# A minibinder against bacterial D-aminopeptidase

The binder covers a surface of bacterial D-aminopeptidase formed by arginine-bearing helices, adjoining loops and a hydrophobic stretch near the C-terminus. It is an 86-residue minibinder that meets this surface mainly through its first and third helices.

Target sequence: MELVHGDEGRHSVNVYVSVDMEGISGIVHGEMMMSGEREYDRGRRLMTGDANAAVEGLVRAGASFVLVNDSHGPMRNLLIEDLHPAANLISGSGDAKEYCQLEGADSRKFDAAVFIGYHAMARTPGAIHPHTIAGAAVAELRLNGRPHGETGLNAAVLGSLGIPVVLVTGDSTTCAEARAFLGDQIETVAVKEACGRNAAICRPPAATRPEITEAAARALRRAGEIQPYRPQRPWRLEVDFLTMQQCDRASRIDGVERTGPVTIAIPGDDPWQQYRVLWAAIRAALYEPASWLG

Starting binder: SSEEAEEALERIRERMRRLHEDVQEYLIRKHNGELSDEEEAEMKARLYESEEEIKEMIRDLKEENPDIDDELIDFMRKILFQIMQF

Backbone model:
């Protein structure tokens, strides 16, 4: 006999939202996304607005729990005082988040994930601030020999947890990359079209945010039809750094194999742990002495 | 004297280089699981003690050389701040 009991008998619909900043409506320049810059507070409001639009759509489609992770730079950019009341926010220091852009994705069983404000991978022409994880250190990231950006990498890690990514927003190039890795069944919203690294044809938030809301709702309703992205295991993650010194530093991290002057590999069959090792290696690479020190 | 100021500057530079190396070693050992909670606290305490000693050396350099460029003093303070962002 199936028992149906008010709220206790309903299935929870849990959604994970990772929010980056480069792909947010109206953001085109580092001054809008870097702490301490003149436009940063404006960038924070724009970021929060796109995140809220996504949460609204998820709620309309029946999400009962929405976990939002601030996934950009210091990872405390979102304005909690202005955040959608249905959202729960992971905010904090980037180095305190051991799993970084996917912090909290293992905290419960999530039915779907949403990527808001994402960007194209390193070396992608026609994109706003293309890079992979750390533009100051990473020339290219590969998973099983194939170049991956944060969209593909994060989706693959979530896929190893059984979580499909169902919506990606960003510039039009990011949306094309998302479909190339995750397939045509996901929703994408192109909020801008890059004219170069720091210039774009921007659609105003008043136009893009209703589209994000509607896309999030459609994506959640179809989440059961979208397969998690699962590259063949075991995984081999590889990073080409910009300098040998960055590779020197990254190579000191346990679980890292140096395979060339600027190249490391992280082999294994535990994507969640390999993701942790990858971020540790890249953070070690980024810890550079100022040139004055010699 | 100008020679004394240059020598003090070089001592500060050497101390900051050593602090940077110590922070780097701390971060590697921490990630690799080589530090107990007590060992981590002890290493961090030594890092912060070294930071304070360097701040004192920079202050003494400025006090003993009032005509030294304030931009150079601010530059050294920024580098020290950057070293301690771990």
């Amino acid at each position: 006999m199936e028992l149906v009991h008010g709220d206790e008998g309903r299935h929870s619909v849990n959604v994970y939202v990772s929010v980056d900043m480069e792909g947010i409506s109206g953001i085109v320049h580092g001054e809008m996304m870097m702490s301490g810059e003149r436009e940063y507070d404006r960038g924070r409001r724009l970021m929060t607005g796109d995140a809220n639009a996504a949460v609204e759509g998820l709620v309309r489609a029946g999400a009962s729990f929405v976990l939002v992770n601030d996934s950009h730079g210091p990872m405390r950019n979102l304005l909690i005082e202005d955040l959608h009341p249905a959202a729960n926010l992971i905010s904090g220091s980037g180095d305190a988040k051991e799993y970084c852009q996917l912090e909290g994705a293992d905290s419960r069983k999530f039915d779907a994930a949403v990527f808001i404000g994402y960007h194209a991978m390193a070396r992608t022409p026609g994109a706003i601030h293309p890079h992979t994880i750390a533009g100051a250190a990473v020339a290219e990231l590969r998973l099983n020999g194939r170049p991956h950006g944060e969209t593909g990498l994060n989706a693959a890690v979530l896929g190893s947890l059984g979580i499909p990514v169902v919506l990606v927003t960003g510039d039009s190039t990011t949306c094309a990359e998302a479909r190339a890795f995750l397939g045509d069944q996901i929703e994408t919203v192109a909020v801008k079209e890059a004219c170069g690294r720091n210039a774009a044809i921007c659609r105003p938030p008043a136009a893009t945010r209703p589209e994000i809301t509607e896309a999030a709702a459609r994506a959640l309703r179809r989440a059961g039809e979208i397969q998690p992205y699962r590259p063949q295991r075991p995984w081999r993650l590889e990073v080409d750094f910009l300098t040998m010194q960055q590779c020197d530093r990254a190579s000191r991290i346990d679980g890292v194999e140096r395979t060339g002057p600027v190249t490391i590999a992280i082999p294994g069959d535990d994507p969640w742990q390999q993701y942790r090792v990858l971020w540790a290696a890249i953070r070690a690479a980024l810890y550079e002495p100022a040139s004055w020190l010699g | 004297s100008s020679e004394e100021a240059e020598e003090a500057l070089e001592r500060i530079r050497e101390r900051m280089r050593r602090l940077h190396e110590d922070v780097q070693e701390y971060l590697i050992r921490k990630h690799n699981g080589e530090l107990s909670d007590e060992e981590e606290a002890e290493m961090k305490a030594r890092l912060y003690e070294s930071e304070e000693e360097i701040k004192e050396m920079i202050r003494d350099l400025k006090e003993e050389n009032p005509d030294i460029d304030d931009e150079l003093i601010d530059f050294m303070r920024k580098i020290l701040f950057q070293i301690m962002q771990f």

All structures and binding effects here are model predictions, and experiments might show otherwise. Each variant is compared with the template, meaning the best design so far. Mutations are always in the binder, and residues numbered above 86 belong to the target.

## Helix 1 beside target Y287 and R252

Does V23A reduce the binder's affinity for the target?

Prediction: No, it raises it. Valine and alanine at this helix 1 position both touch target Y287, and binder F86 now reaches that tyrosine too. The smaller side chain may let the binder settle more closely around the ring. V23A enters the template.

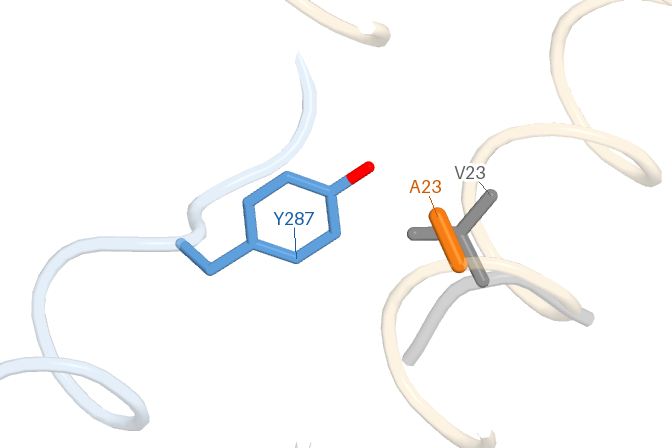
V23A beside target Y287, with the old side chain gray, the new one orange and target residues blue, as in all close-ups. The close-ups each come from a single predicted structure, whose polar contacts are dashed; a bond that most other predictions lack is treated as absent in the text.

Gain, loss or no change from M16L/Q24F?

Prediction: Gain. Q24 touches only target Y287, whereas F24 also lies against R249, R252 and A284. An aromatic ring plausibly suits the long arginine side chains. Position 16 trades target W292 for L293, while binder L27 leaves Y287 and I83 leaves L293. This variant cannot divide the credit, and both mutations are carried forward.

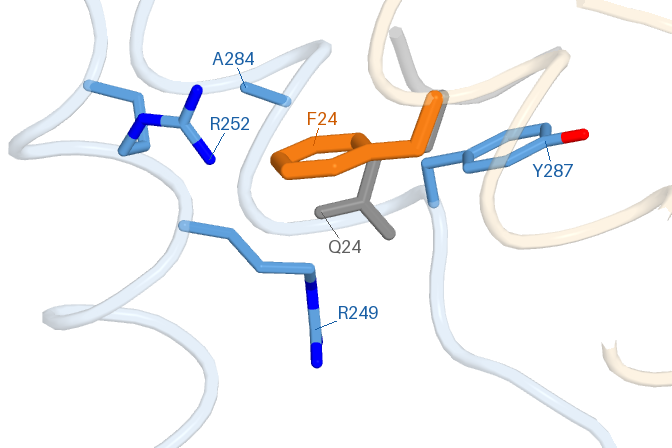
Q24F with target R249, R252, A284 and Y287.

If the template acquires E25M, which way would binding move?

Prediction: Downward, most likely. E25 forms a salt bridge with target R252, which the uncharged methionine only grazes. A new bridge between binder K44 and target D95 apparently fails to compensate, so E25 stays.

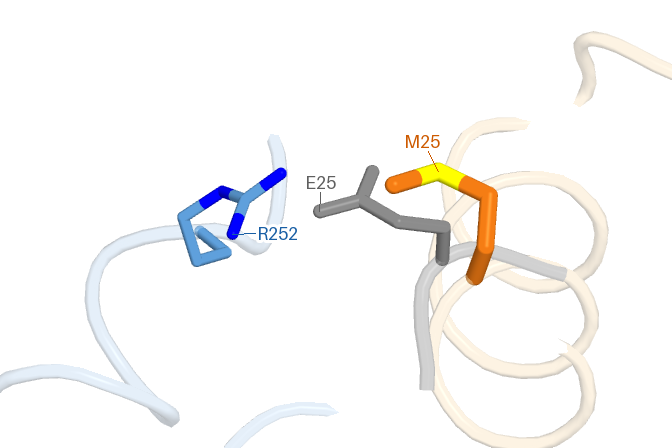
E25M beside target R252.

Is F24M/F75Y an upgrade over the template for binding?

Prediction: No, it is a downgrade. M24 keeps target R249, A284 and Y287 but loses R252, although binder L27 regains Y287. On helix 3, Y75 rests against target W292 as F75 does. Losing the ring at 24 is a plausible cause, but the added hydroxyl at 75 could also contribute.

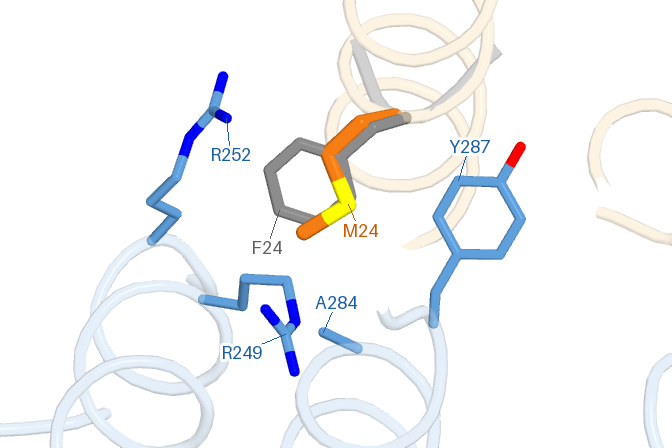
F24M with target R249, R252, A284 and Y287.

## Helices 1 and 3 along the target's C-terminal region

Would I83K help or hurt the interaction with the target?

Prediction: Hurt, and badly. The backbone of I83, on helix 3, hydrogen-bonds to target Y287; K83 bonds to the backbone of E288 instead. Binder I79 loses L293 and F86 loses Y287, though L16 gains W292. A charged side chain seems to unsettle this largely hydrophobic region.

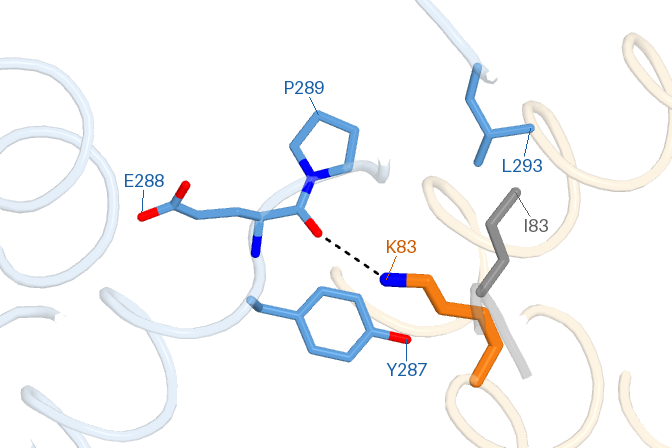
I83K with target Y287, E288, P289 and L293.

Does F24Q weaken binding?

Prediction: Yes, greatly. The ring's contacts with target R249, R252, A284 and Y287 give way to a complex too uncertain to interpret. Because this reverses only half of M16L/Q24F, it suggests that phenylalanine drives that earlier gain.

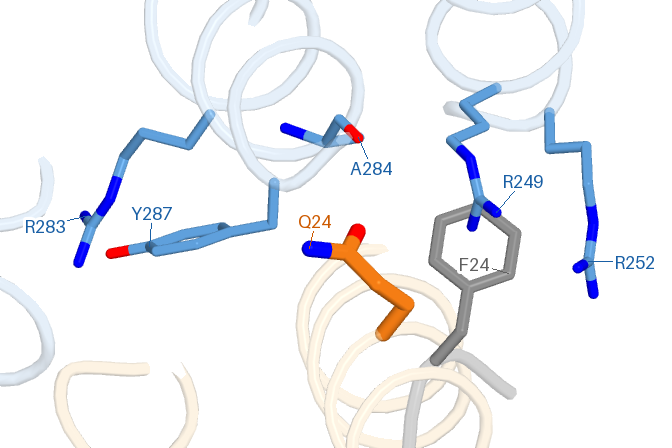
F24Q with target R249, R252, R283, A284 and Y287.

Does L27I/I79Y bring a gain, a loss or no change?

Prediction: A loss. On helix 1, L27 only skims target A284, while I27 reaches Y287. On helix 3, I79 touches A290, W292 and L293; Y79 gives up W292 and adds a hydrogen bond to the A290 backbone.

Nearby, binder L16 shifts from L293 to W292, F86 loses Y287, H20 gains E288, and E21 forms a salt bridge with R249. Tyrosine may fit poorly at 79, but the pairing leaves the cause open.

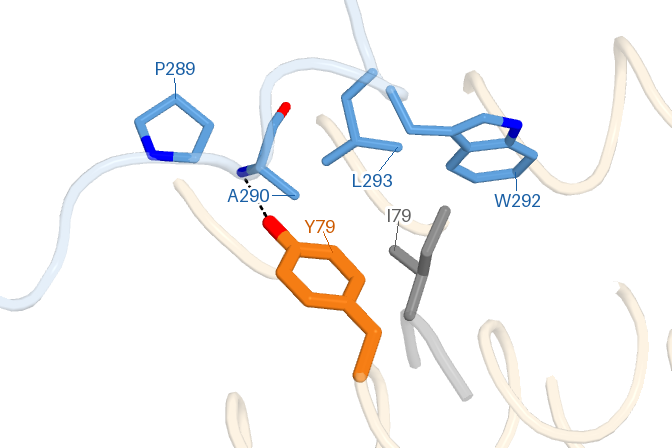
I79Y with target P289, A290, W292 and L293.

Suppose the template takes on F24E/E25Y. Where does binding go?

Prediction: Sharply downward, most likely. No reliable binding arrangement emerges, so the new contacts are unknown. The pair removes both the ring at 24 and the salt bridge from 25 to target R252. Ring and acid apparently cannot just trade places.

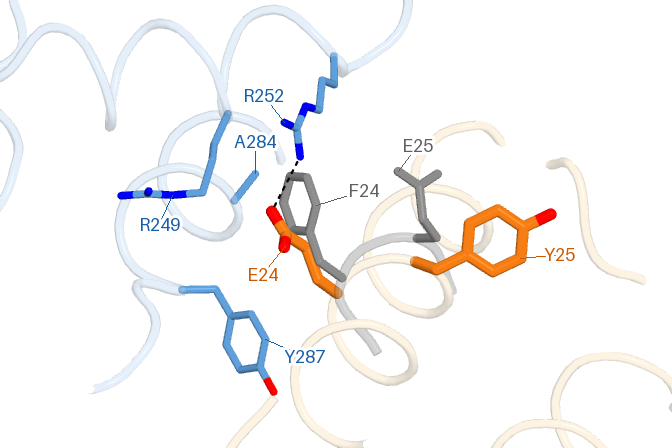
F24E/E25Y with target R249, R252, A284 and Y287.

Does L9I/H20Y count as an upgrade for binding?

Prediction: Yes, it is an upgrade. Both sites are on helix 1, and I9 touches target W292 just as L9 does. Y20 keeps histidine's contacts with Y287 and P289 and adds a hydrogen bond to the Y287 backbone. That bond is an attractive explanation, though neither mutation is tested alone. Both join the template.

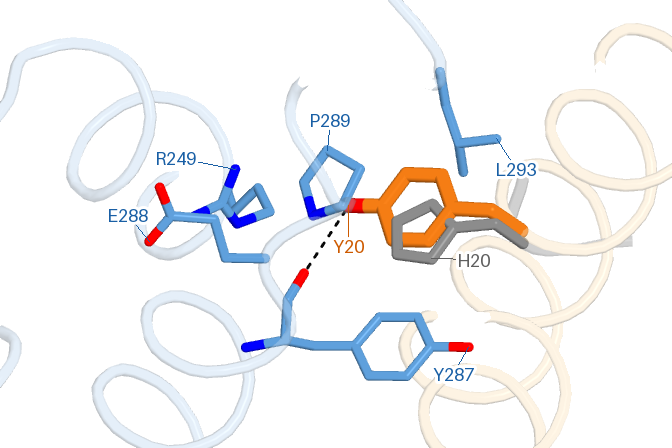
H20Y with target R249, Y287, E288, P289 and L293.

Would R17W/Q82N help or hurt the interaction?

Prediction: Neither, really. On helix 1, W17 keeps contact with target L293 and adds P289, but loses arginine's hydrogen bond to the L293 backbone. Binder R13 moves its own hydrogen bond from the W292 backbone to that of L293, perhaps compensating, and N32 gains I253. On helix 3, either amide at 82 scarcely meets Y287. The template is unchanged.

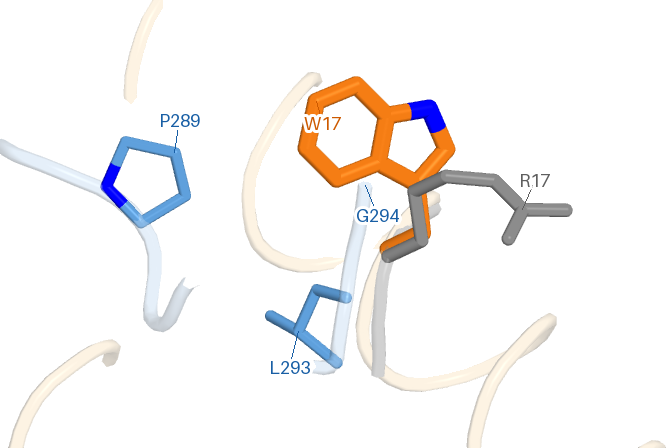
R17W with target P289, L293 and G294.

## From the far end of helix 1 to helix 3

Does K30R lower affinity for the target?

Prediction: No, it leaves it about as is. K30, late in helix 1, already touches target D95, and arginine adds a salt bridge there. An ion pair that competes with water may yield little net benefit. K30 stays.

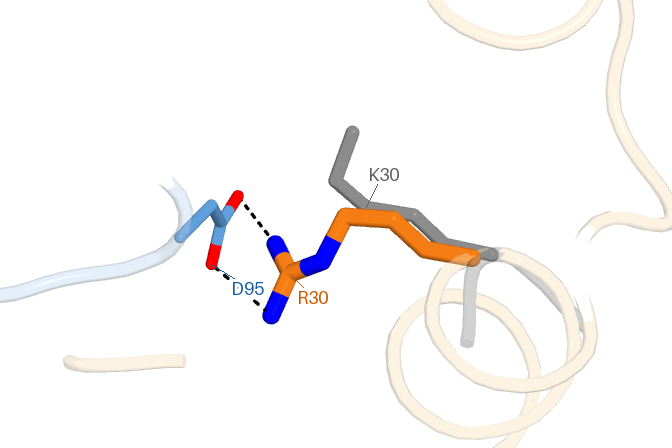
K30R beside target D95.

Gain, loss or no change from E25P?

Prediction: Loss. The salt bridge to target R252 disappears, proline makes no lasting contact, and binder I28 loses I253. Proline may also distort the helix, but the similar outcome with helix-friendly methionine points to the missing charge.

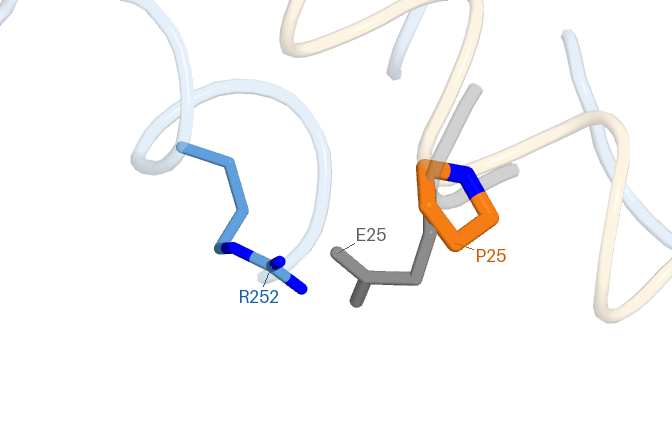
E25P beside target R252.

With I79L in the template, which direction would binding move?

Prediction: Downward, most likely. Leucine touches target A290, W292 and L293, just as isoleucine does, yet binder I9 loses W292 and L16 loses L293. Isoleucine's branching may help seat helix 1 against the same patch, which would also fit the result with tyrosine.

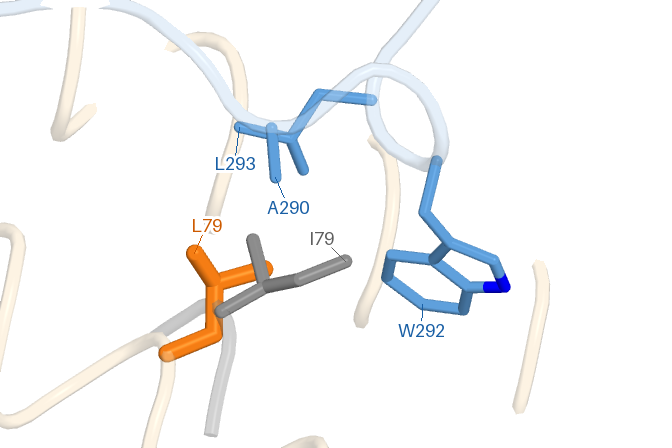
I79L with target A290, W292 and L293.

Is H31L an upgrade over the template?

Prediction: Yes, a large one. Near the end of helix 1, H31 touches target I253 and A280. L31 keeps both, adds R283 and makes a backbone hydrogen bond to R276, while contact with I253 passes from binder I28 to N32. Leucine probably suits these nonpolar neighbors and the arginine's hydrocarbon stem better than polar histidine does. H31L is carried forward.

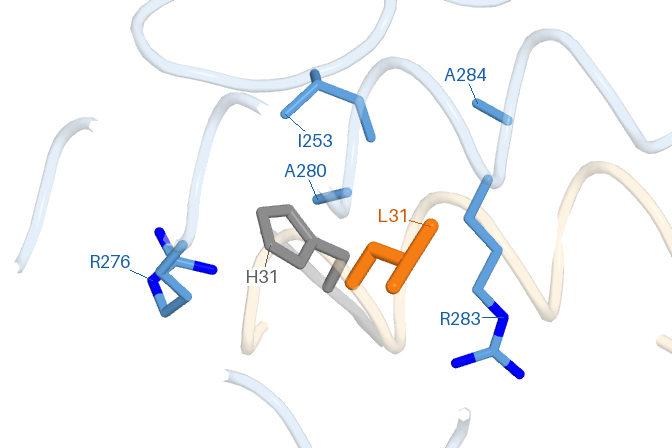
H31L with target I253, R276, A280, R283 and A284.

## Side chains around target Y287

Is Y20A/Q82M likely to help or hurt the interaction?

Prediction: Hurt. A20 retains target P289 but loses both the contact with Y287 and the hydrogen bond to its backbone. Binder A23 also parts from Y287. Position 82 remains marginal with either side chain, so removing the tyrosine is the likelier cause, though it is not isolated.

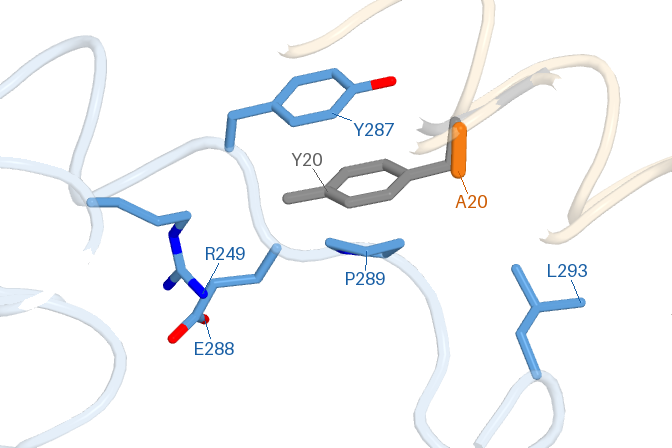
Y20A with target R249, Y287, E288, P289 and L293.

Does F24Y/F86W reduce affinity?

Prediction: No, it stays about level. Y24 keeps target R249 and Y287 but loses R252. In the binder's terminal loop, W86 meets Y287 as F86 does. Both sites remain aromatic, which may explain the tolerance, although opposing effects could cancel. The template keeps both phenylalanines.

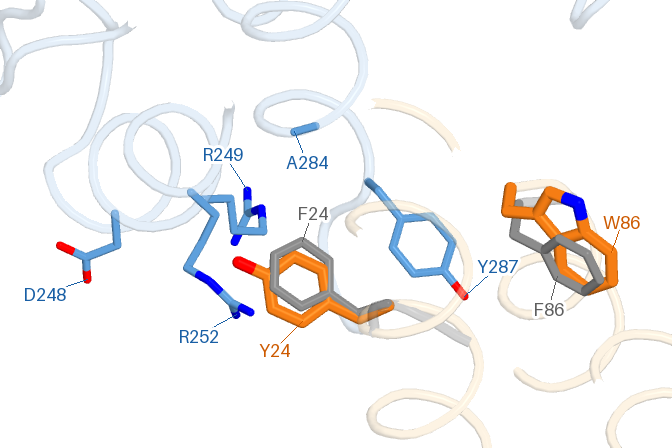
F24Y/F86W with target D248, R249, R252, A284 and Y287.

Does A23M give a gain, a loss or no change?

Prediction: A loss. Both side chains touch target Y287, so the contacts alone do not explain it. Since alanine also outperforms valine, space here is probably tight.

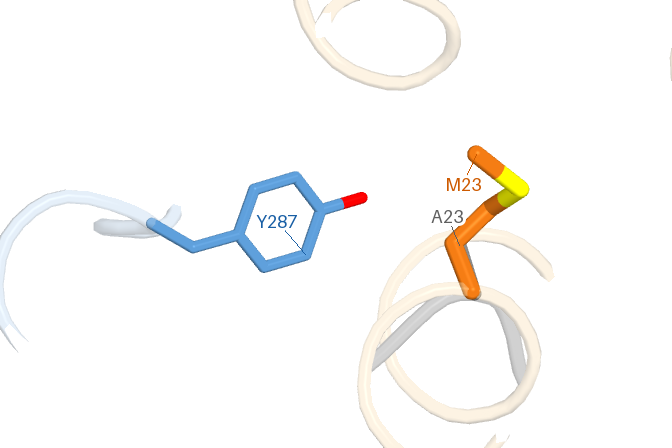
A23M beside target Y287.

## What this target wants from a binder

The best design carries L9I/M16L/H20Y/V23A/Q24F/H31L. It is predicted to bind far better than the starting design, with a confidently modelled interface.

Final binder: SSEEAEEAIERIRERLRRLYEDAFEYLIRKLNGELSDEEEAEMKARLYESEEEIKEMIRDLKEENPDIDDELIDFMRKILFQIMQF

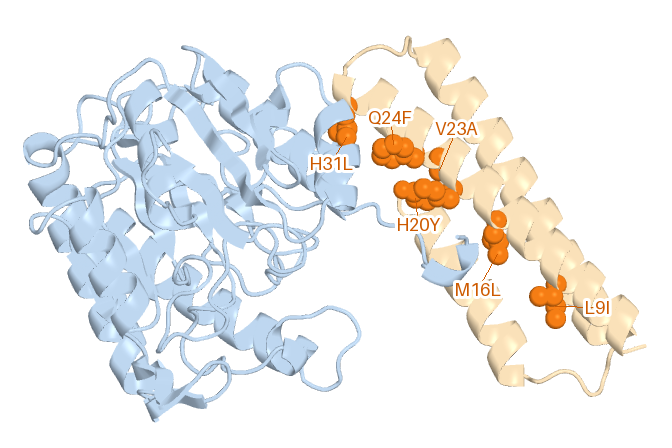
The whole final complex, with the target pale blue, the binder pale orange and side chains that differ from the start as orange spheres.

Around target Y287, the predictions favor an aromatic ring at binder position 24 that also reaches R249 and R252, a small alanine at 23, and probably tyrosine at 20 for its hydrogen bond. They favor glutamate at 25 to pair with R252, and leucine at 31 against I253, A280 and R283.

At target W292 and L293, the modelled interface rests on hydrophobic binder residues at 9, 16, 75, 76 and 79, supported by R13 and R17. Isoleucine is preferred at 79 and at nearby 83.

The predictions argue against a polar, nonaromatic residue at 24, loss of the acid at 25, bulk at 23, lysine at 83 and even the conservative leucine at 79. The changes tried at 17, 30, 82 and 86 offer no evident computed benefit.